# Substitutions in a minibinder against a bacterial DUF4440 protein

A lysine stands out at this site, with an aspartate close by and a nonpolar patch beside it. The target is a bacterial DUF4440 domain-containing protein, and the binder is a three-helix design of 64 residues.

Target sequence: MNKEQIENLTQHWINTLGTQSPEQVVNLYTDDAILIPTVSNEIRESKEAKLNYFETFLQKKPKANIIESTVTLNADGATHTGKYVFNLETDQGEKSVTCRFTFQFKQIENGEWKITHHHSSLNPEN

Starting binder: SDEEFEALKERMLASDQGAFAFDMALGEYRRRNGLDPDDKEYSEADKAFLADFMQQFIPQHLNQ

Structure prediction before any mutation:
Amino acid sequence: MNKEQIENLTQHWINTLGTQSPEQVVNLYTDDAILIPTVSNEIRESKEAKLNYFETFLQKKPKANIIESTVTLNADGATHTGKYVFNLETDQGEKSVTCRFTFQFKQIENGEWKITHHHSSLNPEN
Amino acid sequence: SDEEFEALKERMLASDQGAFAFDMALGEYRRRNGLDPDDKEYSEADKAFLADFMQQFIPQHLNQ
């Protein structure tokens, strides 16, 4: 895997938000993947906890654009760090929120690449 | 109190980050408690939860 191929994995996660299906988004993660989501107080360590988060988040009809990208390749996976800007629909109208992200990807037994860790946090300088 | 809630809400909704956090916190609270996440009116329970959330969130993330 090269940098562009790993960036495409994150872009696929972004595109999958557009399906409005929490199940399709969570299927990109391993069942035991750790999700530390933006602005939520609970770290999500189970499939059900991740589904619960995306049931709420997808109601905001999120769209995202990557604005910073760094990839580190490892023997057994890759780490993608950067920033994305979410465009969201809230009860207060359309909002734009910059977040910092880390995705950890690993290849599973069937050759598929899955998310094993995902941290997303608010950017201190909007 | 209602005055405190409205003052905290005004501070939260002044930024896109705060508006997002407000919406997510309420939506998650309501889903977790079997409530309608799309209800346009805040119950007393909604307000109590949100006030507590906003009092913690504002100094950690919206401190100018």
């Amino acid at each position: 895997m090269n940098k562009e191929q790993i960036e495409n994995l994150t872009q696929h996660w972004i595109n999958t938000l557009g399906t409005q299906s929490p199940e399709q988004v969570v299927n990109l993660y391993t069942d035991d993947a750790i999700l530390i989501p933006t602005v939520s107080n609970e770290i999500r360590e189970s499939k059900e906890a991740k589904l619960n988060y995306f049931e709420t988040f997808l109601q905001k009809k999120p769209k995202a654009n990557i604005i910073e990208s760094t990839v580190t390749l490892n023997a057994d996976g890759a780490t993608h760090t950067g920033k994305y800007v979410f465009n969201l629909e809230t009860d207060q109208g359309e909002k734009s929120v910059t977040c910092r992200f880390t995705f950890q990807f690993k290849q599973i037994e069937n050759g598929e690449w899955k998310i094993t860790h995902h941290h997303s946090s608010l950017n201190p300088e909007n | 109190s209602d005055e405190e809630f409205e003052a905290l809400k005004e501070r939260m909704l002044a930024s896109d980050q705060g508006a997002f956090a407000f919406d997510m916190a309420l939506g998650e609270y309501r889903r977790r408690n079997g409530l309608d996440p799309d209800d346009k009116e805040y119950s007393e329970a909604d307000k109590a939860f949100l006030a507590d959330f906003m009092q913690q969130f504002i100094p950690q993330h919206l401190n100018q």

All structures and binding changes here are computed predictions, not laboratory measurements. Substitutions are always in the binder, and each mutant is compared with the parent, the best design so far.

## F20S + D23Y + E28S

On helix 2, F20 nestles among the target's T38, V39, F57, L88 and V97, while D23 and E28 form salt bridges with its K60 and R44. What happens when all three change?

The mutant ranks far lower, and its position on the target becomes uncertain. Losing the ring and both charges probably removes nonpolar packing and charge pairing together.

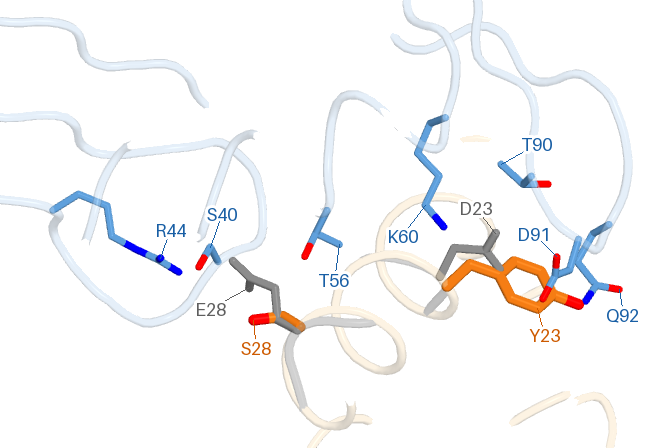
E28S and D23Y overlaid on the parent's pose near target R44, K60 and D91, with old side chains gray, new ones orange and target residues blue. Here and below, any dashes link polar atoms that lie close in one sampled model; a bond that most other predictions lack is treated as absent in the text.

## G27D

G27, on helix 2, only grazes target T56. What does an aspartate do here?

It is predicted to tighten binding, and G27D is carried forward. D27 forms a salt bridge with target K60, which in this setting may outweigh repulsion from target D91 and the loss of binder R31's packing against target E55 and T56.

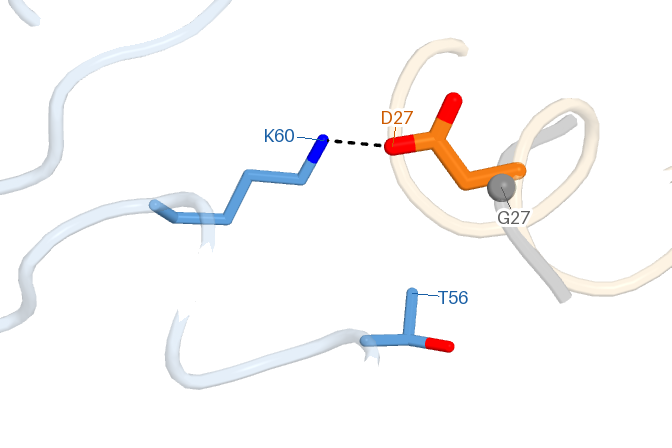
G27D beside target T56 and K60.

## K9R + A19V + D23E

K9, on helix 1, has no lasting target contact. A19, on helix 2, touches target Q92 and K95, and D23 pairs with target K60 while meeting T90 and D91. How do larger side chains fare?

This mutant scores above the parent and replaces it. R9 stays uninvolved, V19 also reaches target T90, and E23 keeps the aspartate's contacts, including a hydrogen bond to the D91 backbone. Binder D27 no longer lies near that acid. A snugger fit against the target loop is plausible, though this mutant alone cannot assign credit.

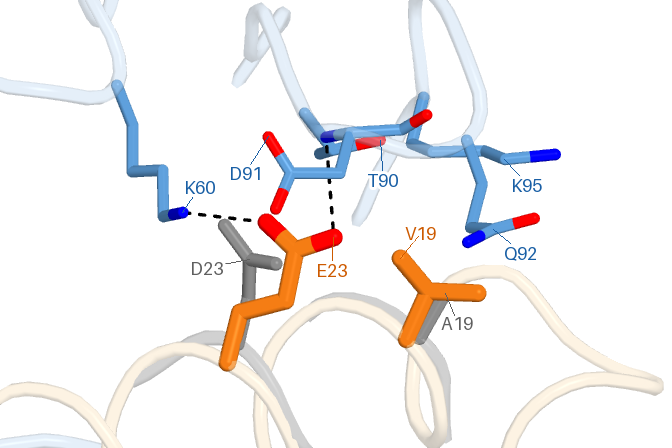
D23E and A19V with target K60, T90, D91, Q92 and K95.

## R32K

R32, on helix 2, pairs with target E42 but lies near the positive target R44. Does lysine behave differently?

The mutant ranks about level, so the parent stays. K32 hardly reaches E42, suggesting that this salt bridge adds little overall.

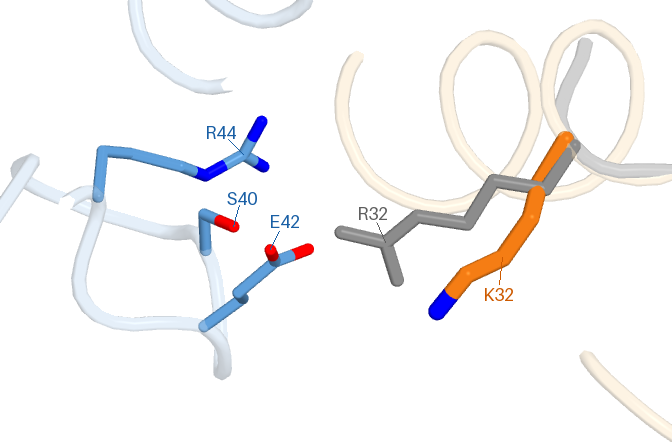
R32K near target S40, E42 and R44.

## F53Y

F53, on helix 3, brushes target V39 and N41. What comes of adding a hydroxyl?

Predicted binding is essentially unchanged, and F53 remains. Y53 hydrogen-bonds to the V39 backbone and rests against N41, perhaps just repaying the cost of taking the hydroxyl out of water.

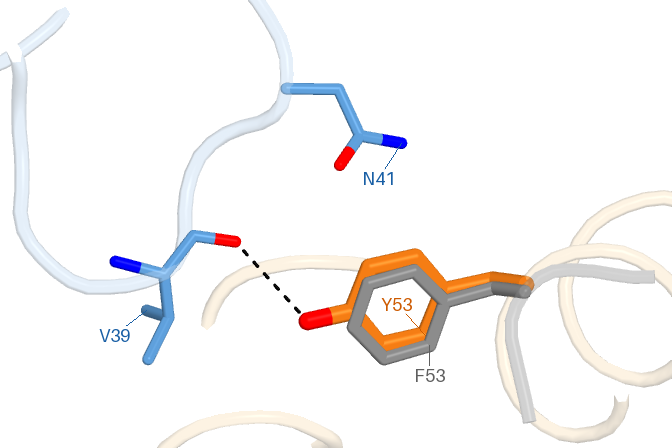
F53Y beside target V39 and N41.

## D27G

In the current parent, D27 leans on target T56 without bridging to K60. What if it reverts to glycine?

The two designs score about the same, and D27 is retained. Glycine makes only glancing contact with T56. The aspartate's earlier benefit may have faded with the arrival of V19 and E23.

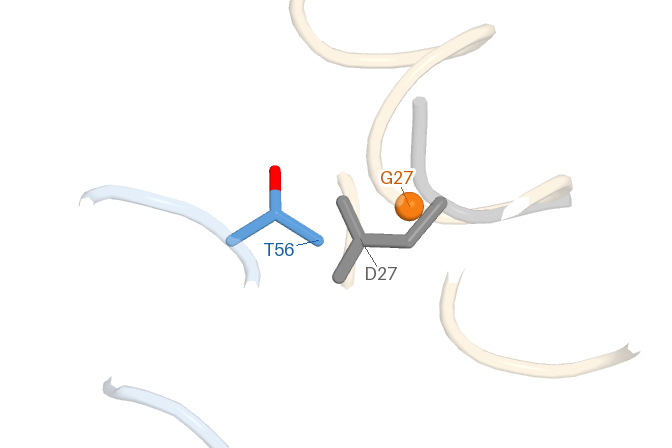
D27G next to target T56.

## E23D

E23 links target K60 to the loop holding T90 and D91. Does the length of this acid matter?

The mutant is predicted to bind more weakly, so E23 stays. D23 keeps the salt bridge and backbone hydrogen bond but here loses its packing against the loop. Glutamate's extra methylene probably lets it span these partners more comfortably.

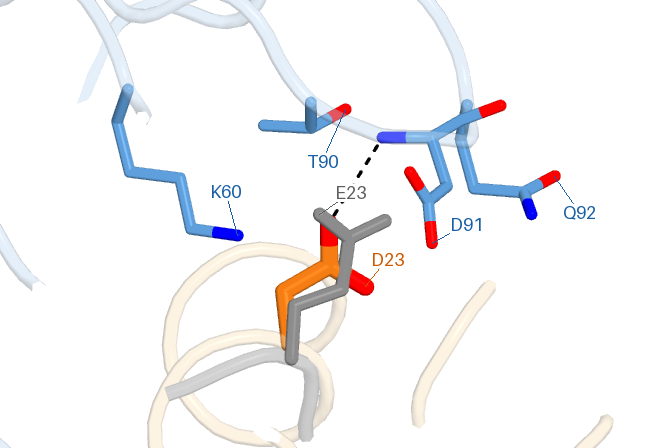
E23D with target K60, T90, D91 and Q92.

## F20H + E23F + R31K

F20 fills the nonpolar patch, E23 pairs with target K60, and R31, farther along helix 2, skims target E55, T56 and Q59. What follows from replacing them together?

A far weaker binder is expected, and no reliable bound arrangement emerges. Histidine may be too polar for the patch, and phenylalanine cannot form a salt bridge, but the individual effects are unresolved.

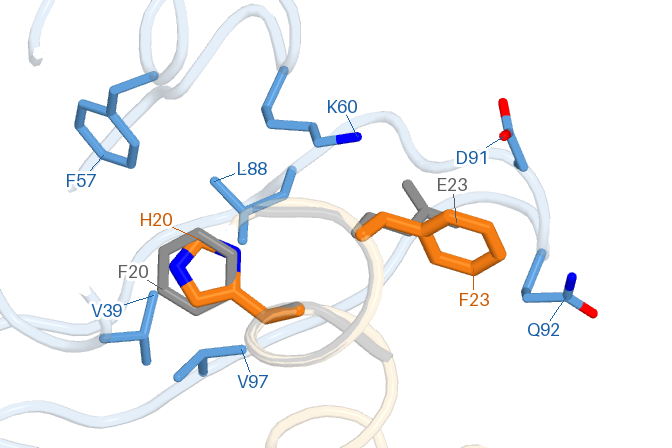
F20H and E23F overlaid on the parent's pose among target V39, F57, K60, L88 and V97.

## R32K + L35G + A48E + A51M

R32 pairs with target E42, whereas loop residue L35 and helix 3 residues A48 and A51 lack steady target partners. How does this combination compare?

It ranks alongside the parent and is not adopted. K32 keeps the salt bridge this time, and the others remain outside the interface, which likely explains the tie.

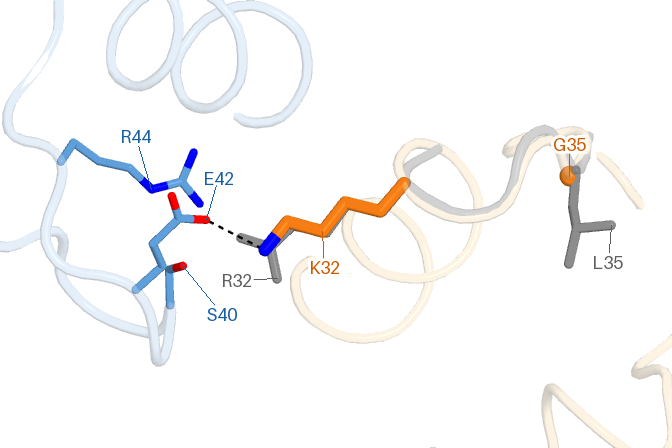
R32K and L35G, with target S40, E42 and R44.

## E23P

What happens when proline replaces E23, the partner of target K60, T90 and D91?

The mutant scores far below the parent and cannot be placed on the target with confidence. Proline lacks both the charge and a backbone NH, so it probably distorts helix 2 as well as removing the salt bridge.

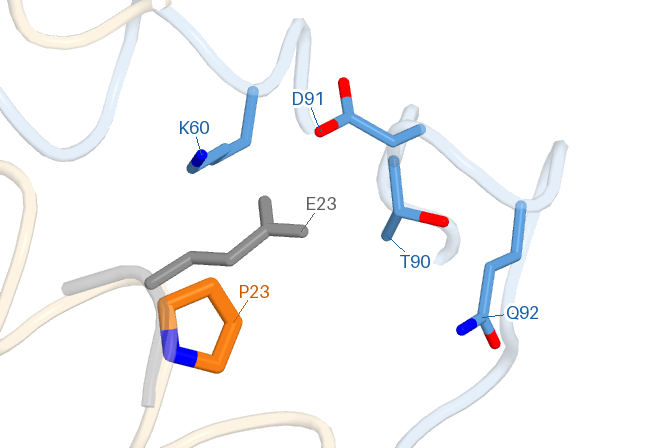
E23P near target K60, T90, D91 and Q92.

## V19T + R32K + P59A

V19 lies against target T90, Q92 and K95, R32 pairs with target E42, and P59 on helix 3 has no regular partner. What does changing these do?

Expected binding is about the same, and the parent stands. T19 and K32 preserve those contacts, and A59 adds none. Threonine is branched like valine, so shape may count for more than polarity here.

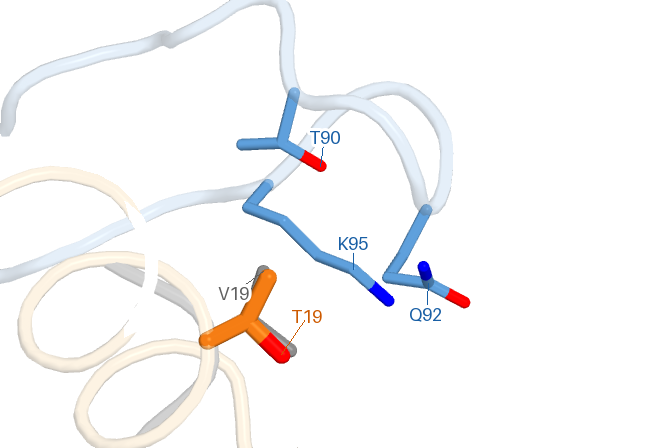
V19T against target T90, Q92 and K95.

## E4L + R32K + E41K + N63D

E4 on helix 1 and loop residues E41 and N63 make no sustained target contact, while R32 sits by target E42 and R44. What is the effect of redistributing charge this way?

The mutant is predicted to bind more tightly and becomes the parent. None of the new residues touches the target steadily, so contacts do not explain the gain. Longer-range electrostatics could contribute, and R32K alone makes no clear difference.

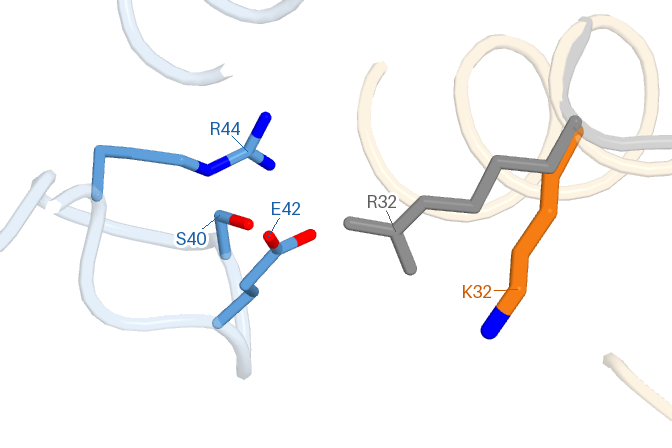
R32K with target S40, E42 and R44.

## D16E + E23Y + M24L + E28K

Along helix 2, D16, E23 and E28 pair with target K95, K60 and R44 respectively, and M24 sits against target V39, Y53, T56 and F57. How does the design respond to changing all four?

It ranks far below the parent, with no dependable binding position. Y23 gives up a salt bridge, K28 may repel R44, and branched leucine may fit less well than flexible methionine. No single cause is isolated.

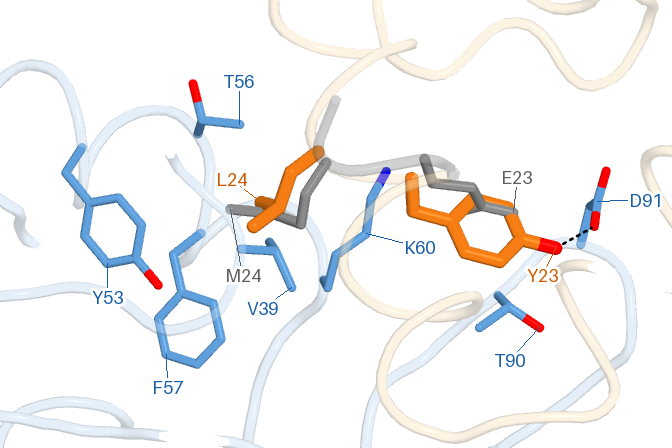
E23Y and M24L among target V39, Y53, T56, F57 and K60.

## D16E + E23D + D63Q

D16 pairs with target K95 and hydrogen-bonds to the target's S96 backbone, E23 engages target K60, and D63 lies outside the interface. What if the first two swap lengths and the third loses its charge?

Weaker binding is predicted, and the parent is kept. E16 retains the hydrogen bond but loses its salt bridge, while D23 loses its hydrogen bond to target D91. Binder D27 turns from target T56 to K60, and binder R31 loses its hydrogen bond to T56. Either resized acid could contribute.

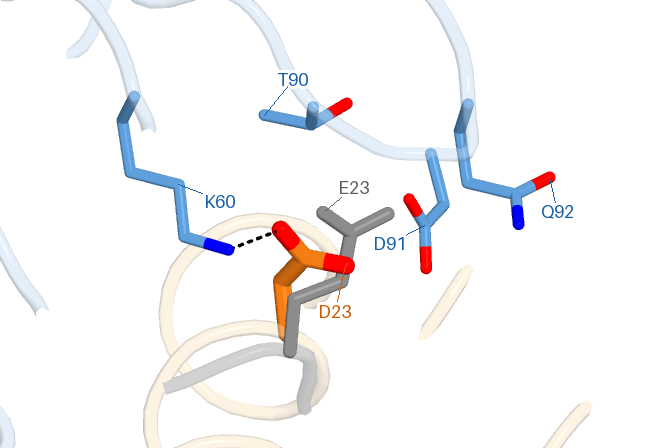
E23D beside target K60, T90, D91 and Q92.

## E23D

E23 now rests against target K60, T90 and D91. How does shortening it alone play out in this parent?

The mutant scores below the parent and is set aside. D23 keeps its salt bridge and hydrogen bond but no longer nestles against K60 or T90. Binder D27 gains a bridge to K60, apparently too little to replace glutamate's reach.

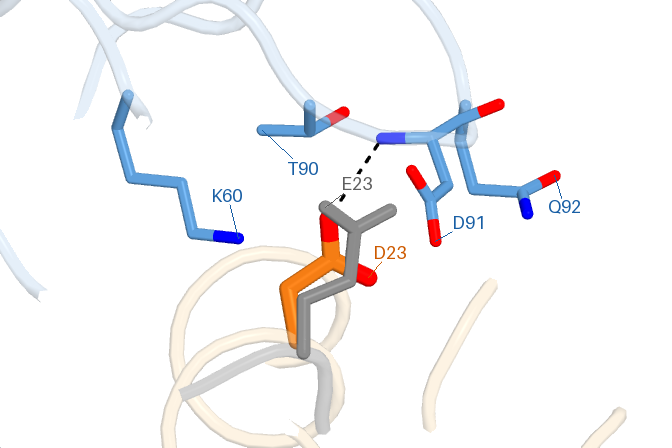
E23D facing target K60, T90, D91 and Q92.

## V19A + E23D + L35A

V19 touches target T90, Q92 and K95, E23 spans target K60 and D91, and L35 has no stable partner. What comes of trimming all three?

This mutant is expected to be a weaker binder and is not kept. A19 touches only K95, A35 stays uninvolved, and binder D27 again trades target T56 for K60. D23 retains most contacts, yet its results alone suggest it could account for the drop, leaving valine's contribution uncertain.

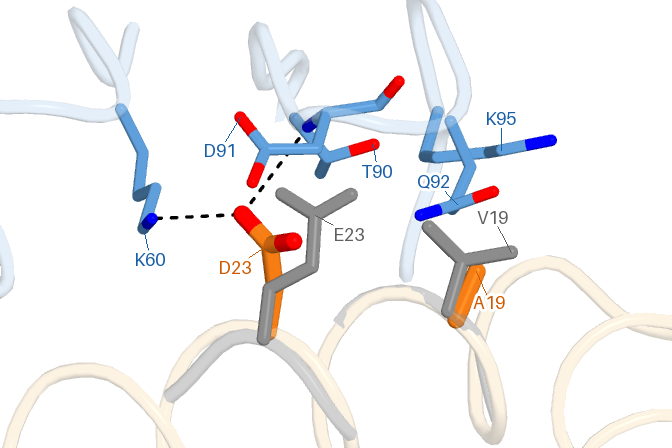
E23D and V19A with target K60, T90, D91, Q92 and K95.

## What does this target want from a binder?

The best design carries E4L + K9R + A19V + D23E + G27D + R32K + E41K + N63D. It ranks far higher than the start, with a confidently predicted interface.

Final binder: SDELFEALRERMLASDQGVFAFEMALDEYRRKNGLDPDDKKYSEADKAFLADFMQQFIPQHLDQ

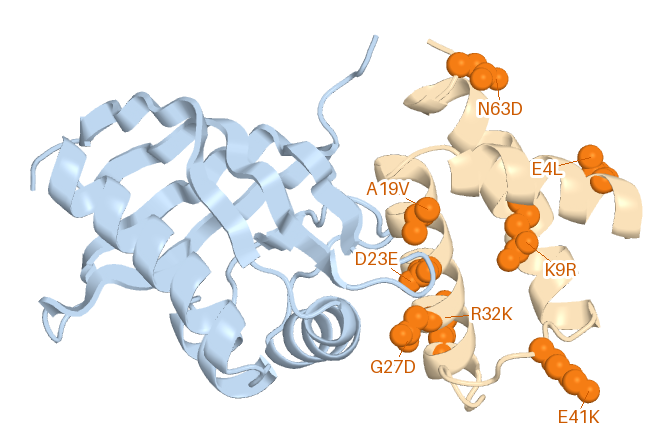
The final complex, with the target pale blue, the binder pale orange and side chains that differ from the start as orange spheres.

The predictions favor a helix with a nonpolar center flanked by acids. Binder F20, A21 and M24 cover the patch around target V39, while D16, E23 and E28 meet target K95, K60 and R44. The clearest preference is for glutamate over aspartate at binder position 23. Support for D16, F20, M24 and E28 is less direct, resting on contacts and combined substitutions.

At the edges, valine or threonine suits binder position 19, and positions 27, 32 and 53 tolerate the alternatives tried once E23 is present. The predictions argue against shortening E23 or replacing it with proline, and against combinations that strip helix 2 of its acids while altering its nonpolar center.